# Side-chain chemistry at a nanobody interface with a WGR domain

A binder at this site has to cover exposed hydrophobic side chains on a β-sheet while accommodating nearby arginines and a polar loop. The target is a WGR domain-containing protein from a Chromatiales bacterium, and the binder is a nanobody (VHH).

Target sequence: MIRWRSDDHYYLADLHQDLFGQWILLQAWGSLYSERGNLRRTPVDSKEAGLKRLRQIATRRKTRGYRLVDTTTSAPDPQGRSQ

Starting nanobody: QVQLVESGGGLVQAGGSLRLSCAASGNIYSTNIMGWYRQTPGSQRELVATIDNNNRNSAGNTNYVDSVKGRFTISGDNAKNTVYLQMSSLKPEDTAVYYCNLLQFDYRSQSFSDYWGQGTQVTVSS

The predicted pose of the binder on its target:
């Protein structure tokens, strides 16, 4: 999982392989002060395709003045427990 | 935790209709996407339809795979954390295991949670 922040907004992206072996790009963004945000799930053809999209996202976040905050590996538990 | 309970699958003749239901229970956040996916043996699971909880008053944040547009309708009842898939004009090609999905995001912990149902079989006979 990769995290970016501006003064009042967050942007997250996570690339993982689901239980069925499909590569999935998760994205979330919104205001740090609102529980309502945006989610997107995008199946990608391969790990390499997903990494390319992550680099494009990182470039756009930097251009828009977001700073990188944290880099973690995050895969949802098959039982759905979150951390 | 979140649990997803699917119902409404079965055997139907081509041209028929079925209504799938998926009830979500547990700790469900306001920022979520629910949807239906389907899979045949030997194939990757494919999206059928999704509905975004961010638009509680309309079907404007729905998405469908092209092969079901005009035949399938996803809808939701946010008070019950339940989504429905109304399937009409069913074809043998719609035969698959249909899985309910909930993806949610906690803005406080900034974490994703992804949940899947056990699946329900839909069989469309010619």
């Amino acid at each position: 999982m990769i995290r970016w922040r501006s003064d009042d907004h967050y942007y997250l992206a996570d690339l993982h392989q689901d239980l069925f072996g499909q590569w999935i790009l998760l994205q979330a963004w919104g205001s740090l002060y609102s529980e309502r945000g945006n989610l997107r799930r995008t199946p990608v053809d391969s790990k390499e395709a997903g990494l390319k999209r992550l680099r494009q996202i990182a470039t756009r976040r930097k251009t828009r003045g977001y700073r990188l905050v944290d880099t973690t590996t995050s895969a949802p538990d098959p039982q759905g427990r979150s951390q | 935790q979140v649990q997803l309970v699917e119902s409404g699958g079965g055997l139907v003749q081509a041209g028929g209709s079925l209504r799938l239901s998926c009830a979500a229970s547990g700790n469900i956040y306001s920022t979520n996407i629910m949807g239906w996916y389907r899979q045949t043996p030997g194939s990757q699971r494919e999206l059928v339809a999704t509905i975004d909880n961010n638009n509680r008053n309309s079907a404007g944040n729905t998405n469908y795979v092209d092969s079901v547009k005009g035949r399938f309708t996803i809808s939701g009842d946010n008070a019950k954390n339940t989504v429905y898939l109304q399937m009409s004009s069913l074809k043998p090609e719609d035969t698959a295991v249909y899985y309910c999905n909930l993806l949610q995001f906690d803005y406080r912990s900034q974490s994703f949670s992804d949940y899947w149902g056990q699946g329900t079989q839909v069989t469309v006979s010619s």

All structures are computed, and changes in binding reflect a model's assessment of each interface rather than measurements. Each variant is built from and compared with the incumbent, the best design so far. Numbering is sequential along each chain, following no antibody scheme. Substituted residues belong to the binder, and their contact partners to the target.

## CDR2 and the flanks of the sheet

Asn55→Gly removes a CDR2 side chain that has no stable contact with the target. Predicted binding is essentially unchanged, and the starting design remains the incumbent. Glycine only grazes Arg36, so the interface probably gains little.

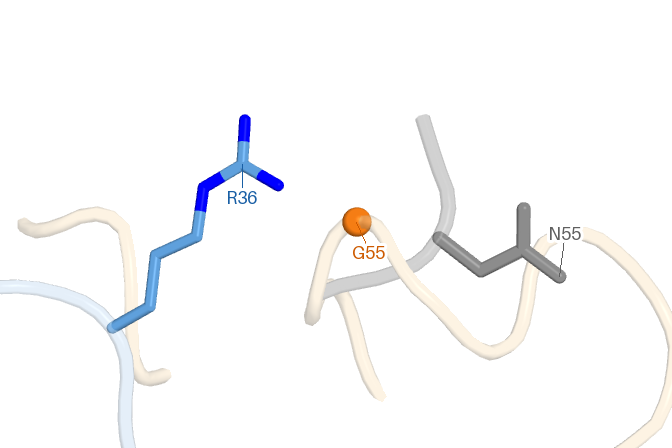
Asn55→Gly near target Arg36, with the old side chain in gray, the new residue in orange and the target in blue. Only one of the repeated predictions is pictured each time, with dashes for its possible hydrogen bonds; the discussion ignores those that don't recur across predictions.

Thr31→Gln and Gln110→Asp come together. Thr31 in CDR1 hydrogen-bonds to the backbone of Glu35 and Gly37 and touches Leu39; Gln110 in CDR3 hydrogen-bonds to Arg3 and touches Leu12. The pair brings no clear predicted gain or loss. Gln31 bonds instead to Tyr10 and the Asn38 backbone, and Asp110 forms a salt bridge with Arg3, perhaps an even exchange of polar contacts.

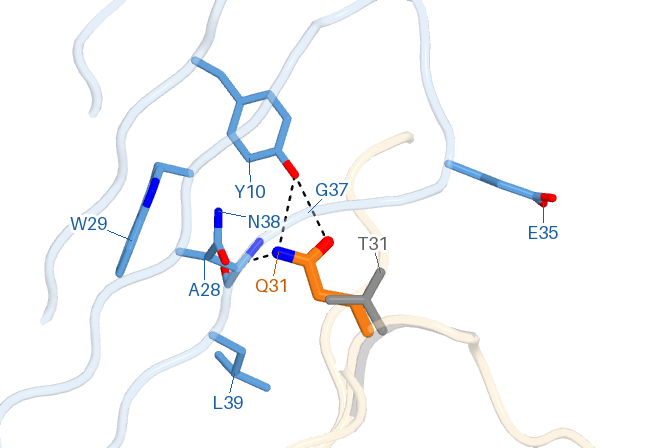
Thr31→Gln among target Tyr10, Glu35, Gly37, Asn38 and Leu39.

Gln110→Met alone replaces the amide that meets Arg3 and Leu12. The variant is a comparable predicted binder and is not kept. Methionine lies against Tyr10 and Leu12, where nonpolar contact may offset the missing hydrogen bond.

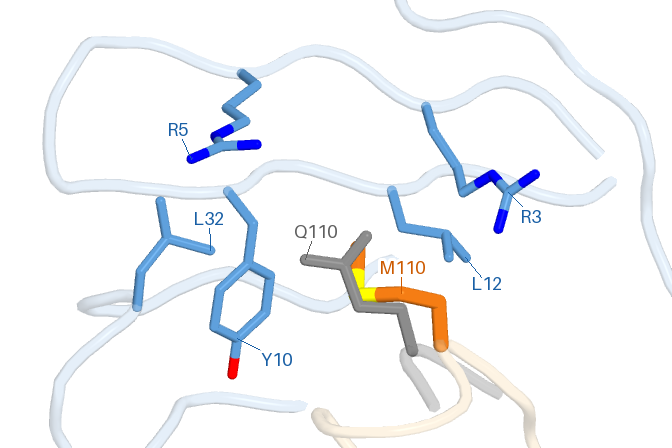
Gln110→Met beside target Arg3, Tyr10 and Leu12.

## The strand bearing target Leu39 and Arg41

Ile33→Trp enlarges a CDR1 residue that rests on Leu39. The result is a predicted loss. Tryptophan reaches Arg41 as well as Leu39, so lost contacts are not the explanation; its bulk may be hard to accommodate.

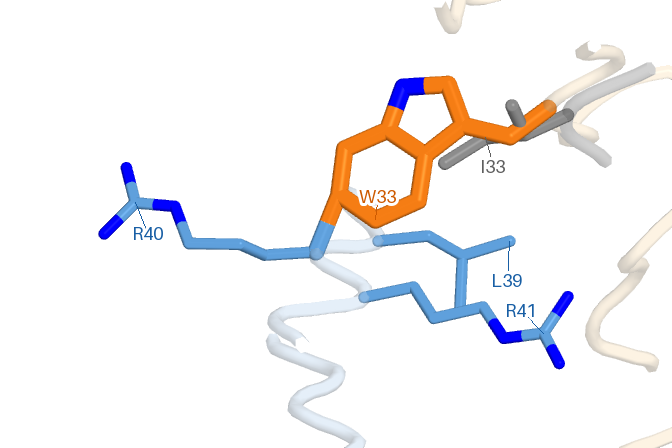
Ile33→Trp with target Leu39, Arg40 and Arg41.

Asn32→Asp and Asn101→Phe replace a CDR1 residue that brushes Leu39 and a CDR3 residue that hydrogen-bonds to Arg41. This variant is a poorer predicted binder. Asp32 makes no stable contact, Phe101 leans on Arg41 without a hydrogen bond, and the nanobody shifts. Although new contacts form elsewhere, binder Asp114 loses its salt bridge to Arg41, suggesting a cost to disturbing this arginine's polar partners.

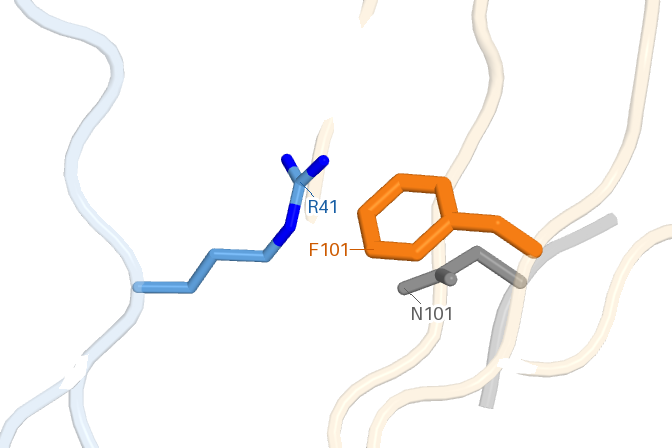
Asn101→Phe next to target Arg41.

Ile33→Tyr, over Leu39, is paired with Phe112→Leu in CDR3, where the ring spans Met1, Leu26, Gln27, Ala28 and Leu39. A predicted loss follows. Tyr33 still meets Leu39, but Leu112 misses Gln27 and Leu39, and binder Gln110 lets go of Arg3 and Leu12. Reduced coverage of the sheet is a plausible cause, though either substitution could contribute.

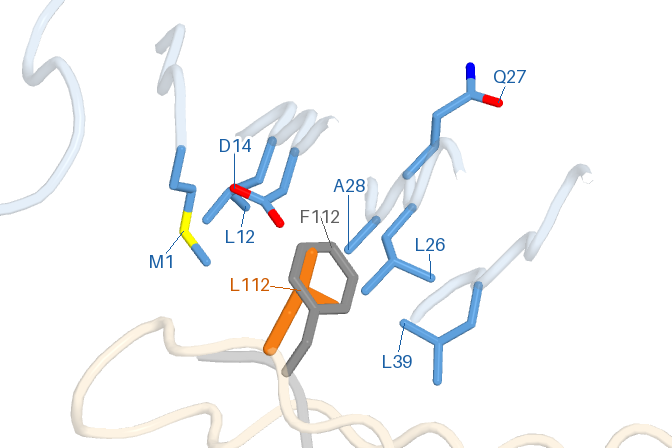
Phe112→Leu over target Met1, Leu26, Gln27, Ala28 and Leu39.

## Target Tyr10 and the neighboring loop

Tyr107→Gln and Asp114→Glu both alter CDR3. Tyr107 sits against Tyr10, Ser34 and Glu35, while Asp114 pairs with Arg41. The variant is a better predicted binder and becomes the incumbent. Gln107 retains only the Tyr10 contact and Glu114 keeps the salt bridge, so the contacts do not explain the gain. A slimmer residue by the loop or a longer acid may fit more comfortably.

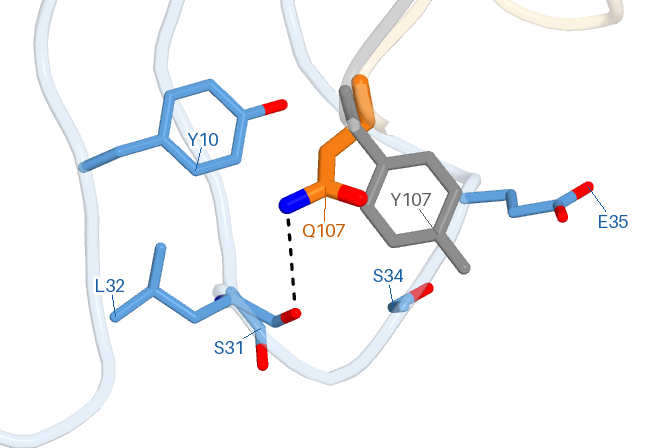
Tyr107→Gln beside target Tyr10, Ser34 and Glu35.

Gln107→Arg puts a longer, charged side chain where glutamine touches Tyr10. Predicted binding stays level, and glutamine is retained. Arginine contacts Tyr10 and Leu32 and bonds to the backbone of Ser31, Leu32 and Ser34, while binder Gln110 leaves Leu12. The cost of desolvating a charge may cancel the added bonds.

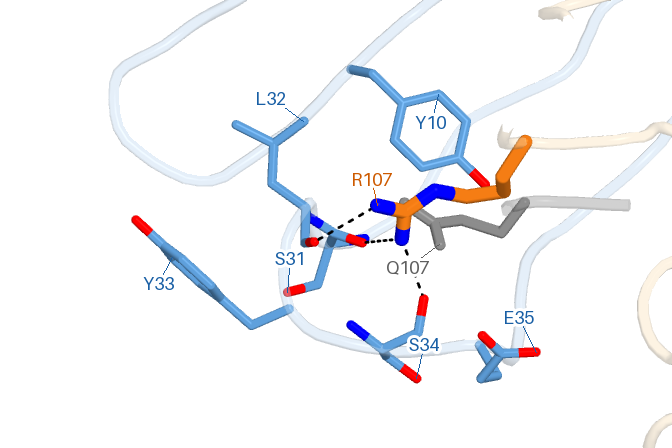
Gln107→Arg with target Tyr10 and residues Ser31 through Glu35.

Thr31→Ile and Gln110→Met make two polar positions hydrophobic. In the incumbent, Thr31 bonds to the Glu35 and Gly37 backbone and touches Gly37 through Leu39; Gln110 bonds to Arg5 and touches Leu12. The pair yields a predicted gain and is carried forward. Ile31 covers Arg36, Gly37 and Leu39, Met110 covers Tyr10 and Leu12, and binder Gln107 gains a bond to the Ser34 backbone. Nonpolar burial is the likely benefit. Met110 alone was neutral, but in another background, so Ile31 cannot take sole credit.

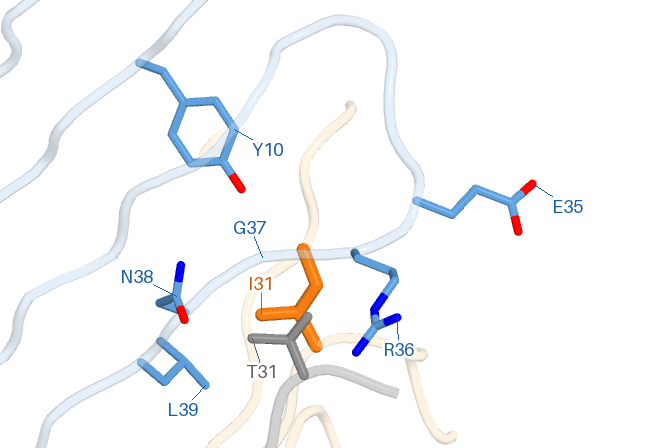
Thr31→Ile alongside target Glu35 through Leu39.

Ser109→Asn changes a CDR3 residue with no persistent partner. There is no appreciable predicted change, and serine stays. Asparagine merely skims Arg3, consistent with a peripheral position.

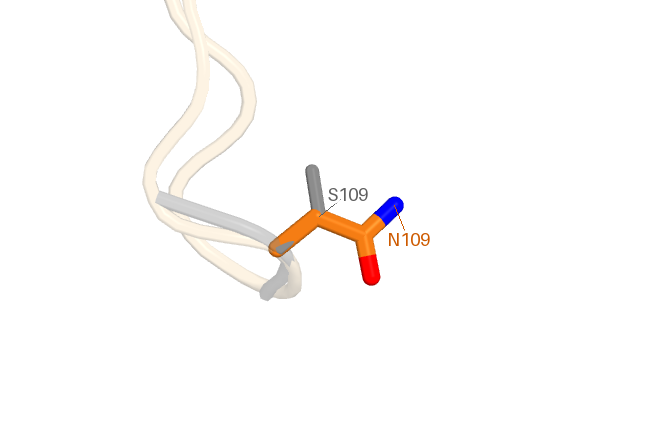
Ser109→Asn, with no target residue near enough to draw.

## The hydrophobic face of the sheet

Ile31→Tyr and Leu103→Phe introduce aromatic rings. Ile31 contacts Arg36, Gly37 and Leu39, and Leu103 in CDR3 sits among Leu26, Leu39 and Arg41. The predicted loss is large. Tyr31 bonds to the backbone of Glu35 through Gly37 but leaves Leu39, while Phe103 keeps leucine's partners. One or both rings may be too bulky for these spaces.

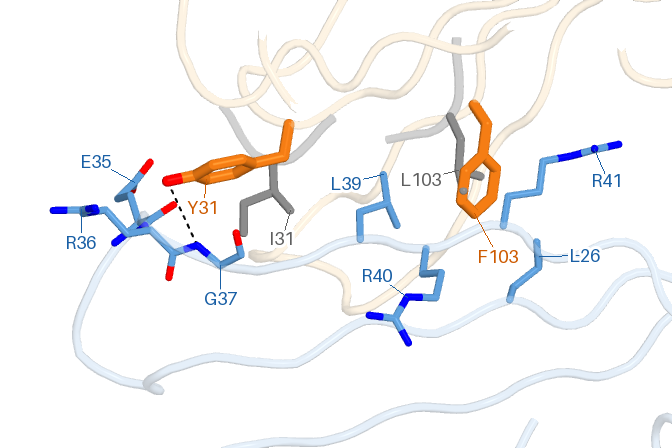
Ile31→Tyr and Leu103→Phe with target Leu26, Glu35, Arg36, Gly37, Leu39 and Arg41.

Gln107→Met accompanies Phe112→Met. Gln107 hydrogen-bonds to Tyr10 and the Ser34 backbone, and Phe112 now spans Leu12, Asp14, Leu26, Gln27, Ala28 and Leu39. This is a far poorer predicted binder. Met107 touches Tyr10 and Leu32 without those bonds. Met112 reaches most of the ring's partners, although a flexible chain may fill the space less well.

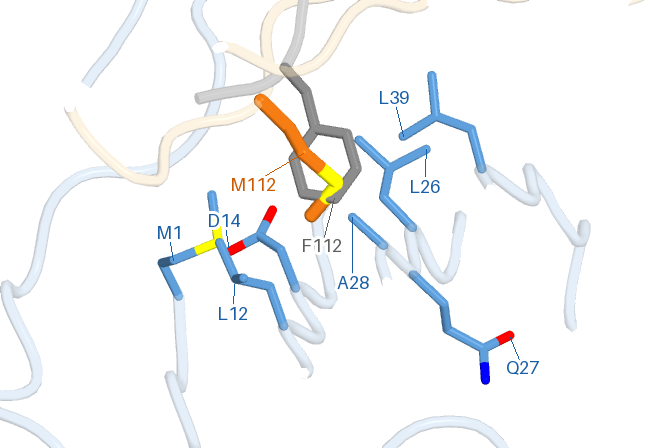
Phe112→Met over target Leu12, Asp14, Leu26, Ala28 and Leu39.

Phe112→Leu, this time alone, replaces the same broadly engaged ring. It produces a large predicted loss. Leucine holds only Leu12 and Leu26, and binder Gln107 loses its bond to Tyr10. This isolates position 112 and suggests that hydrophobicity is insufficient without phenylalanine's size and shape.

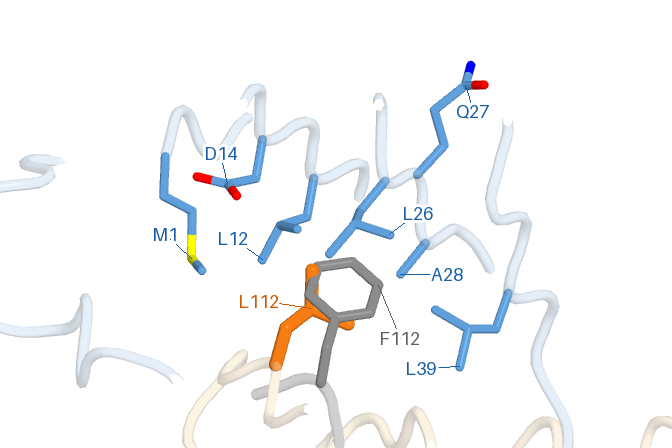
Phe112→Leu with target Leu12, Leu26, Gln27, Ala28 and Leu39.

## CDR2 beside the target loop

Asn55→Gly returns on the current incumbent, where the asparagine still lacks a stable partner. Here it gives a predicted gain and is kept. Gly55 scarcely reaches Glu35, but binder Asn54 forms a backbone-to-backbone hydrogen bond with Gly37, binder Ile33 reaches Arg40, and binder Gln107 bonds to the Arg36 backbone. Glycine's flexibility may let CDR2 settle against the loop; its earlier neutrality implies that this depends on the intervening substitutions.

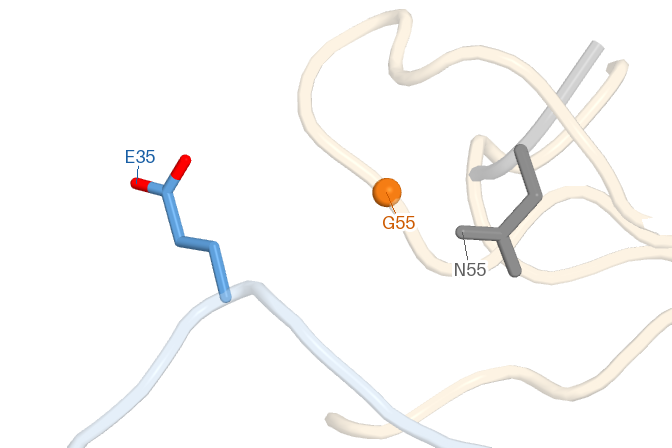
Asn55→Gly near target Glu35, with the previous binder superimposed on the new pose.

## CDR3 and the charged rim

Phe112→Tyr adds a hydroxyl to the ring covering the sheet, and Glu114→Met removes the acid paired with Arg41. The variant is a much poorer predicted binder. The nanobody shifts, and Tyr112 bonds to Asp14 and His16 but leaves Leu12, Gln27, Ala28 and Leu39. Met114 only brushes Gly80. The displaced ring and the missing salt bridge are both plausible causes.

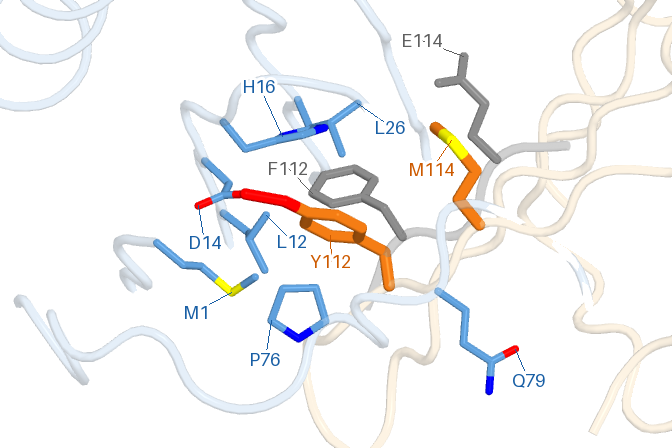
Phe112→Tyr and Glu114→Met with target Met1, Leu12, Asp14, His16 and Leu26.

Gln107→Tyr and Glu114→Asp restore two starting residues. Gln107 now bonds to Tyr10 and the backbone of Ser34 and Arg36, while Glu114 pairs with Arg41. A large predicted loss results. Tyr107 rests against Tyr10, Ser34 and Glu35 without those bonds, whereas Asp114 preserves the salt bridge. The contacts point toward position 107, but the length of the acid may also matter.

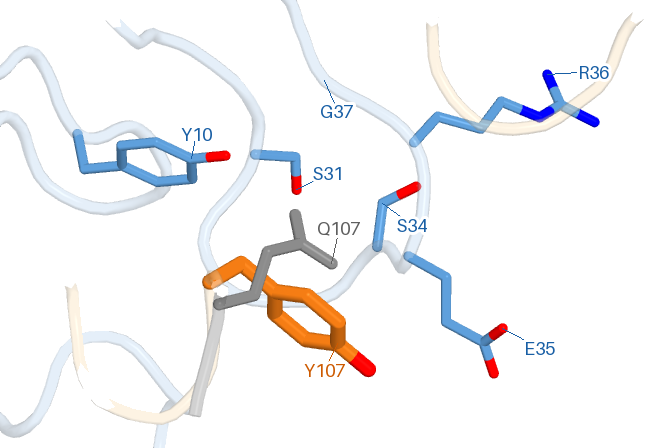
Gln107→Tyr beside target Tyr10, Ser34, Glu35 and Arg36.

Asp106→Ser and Ser109→Asn alter CDR3 residues that make no lasting target contact. The variant is an equivalent predicted binder, and the incumbent stands. Neither new residue engages the target, which probably explains the tolerance.

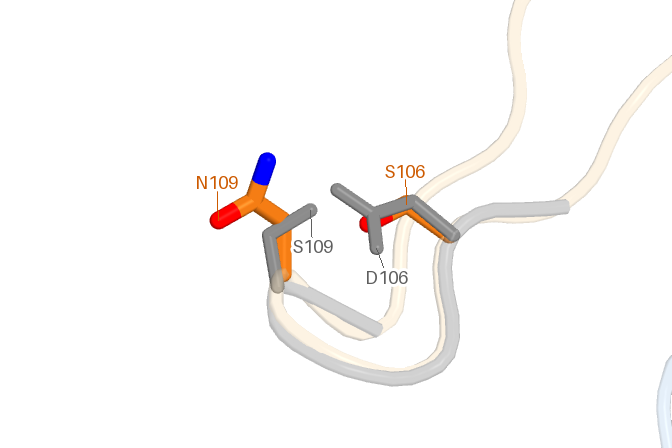
Asp106→Ser and Ser109→Asn, with no target residue close enough to show.

Met110→Leu, against Tyr10 and Leu12, is combined with Phe112→Val, at the ring that covers the patch around Leu26. Together they cause a large predicted loss. Leu110 keeps both partners and adds a backbone hydrogen bond to Arg3, but Val112 reaches only Met1 and Leu26, and binder Ile31 leaves Leu39. By analogy with Phe112→Leu, an underfilled patch is the likely cause.

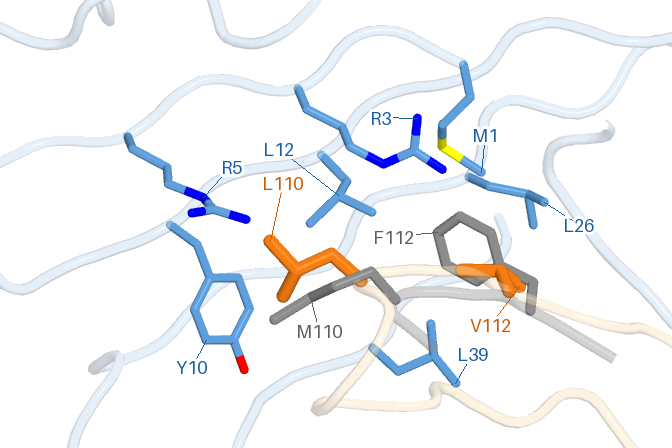
Met110→Leu and Phe112→Val with target Met1, Arg3, Tyr10, Leu12, Leu26 and Leu39.

Arg56→Gly removes a CDR2 side chain lying against Arg36, and Glu114→Gln neutralizes the salt-bridge partner of Arg41. This variant is a poorer predicted binder. Gly56 hardly meets Arg36, and Gln114 holds Arg41 through a hydrogen bond. The lost charge pairing, the reduced loop contact or both may be responsible.

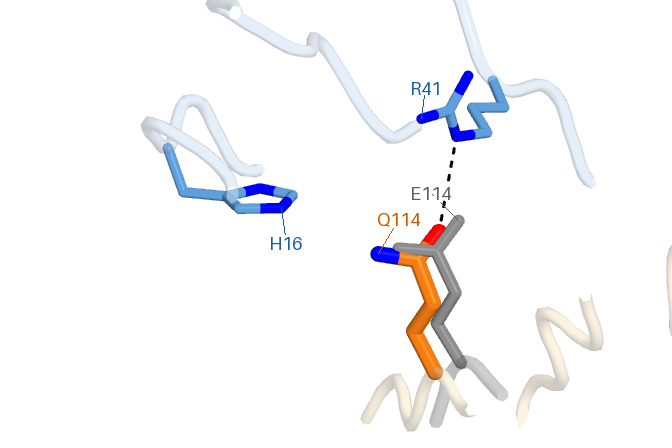
Glu114→Gln near target His16 and Arg41.

## The whole interface

The best design carries Thr31→Ile, Asn55→Gly, Tyr107→Gln, Gln110→Met and Asp114→Glu. It is a far better predicted binder than the starting nanobody, and its interface is modelled with confidence.

Final nanobody: QVQLVESGGGLVQAGGSLRLSCAASGNIYSINIMGWYRQTPGSQRELVATIDNNGRNSAGNTNYVDSVKGRFTISGDNAKNTVYLQMSSLKPEDTAVYYCNLLQFDQRSMSFSEYWGQGTQVTVSS

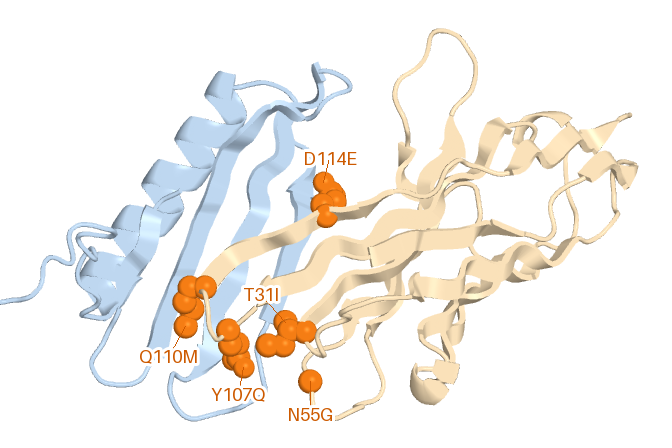
The final complex, with the target in pale blue, the binder in pale orange and side chains that differ from the start as orange spheres.

The predictions favor a closely fitted hydrophobic cover over target Tyr10, Leu12, Leu26, Ala28 and Leu39. Binder Phe112 has the strongest support, since every variant replacing it is a poorer predicted binder. Aliphatic Ile31, Ile33 and Leu103 complete the cover, along with Met110 and the untested Phe105.

At the rim, the predictions favor binder Gln107 bonding to the target loop together with Glu114 pairing with target Arg41. In that setting, Gly55 appears to help the CDR2 backbone reach target Gly37. The binder's framework also participates, though it is never varied: Tyr37 bonds to target Arg41, and Arg45 and Trp116 contact target Phe20. Binder positions 106 and 109 tolerate the small polar replacements tried.

The predictions disfavor shrinking Phe112 or placing a large aromatic residue at binder position 33. Paired substitutions also caution, less directly, against aromatic rings at 31, 101, 103 and 107, a hydroxyl on the ring at 112, and removal of the charge at 114. Extra hydrogen bonds do not by themselves ensure a predicted gain, particularly when they come at the expense of covering the sheet.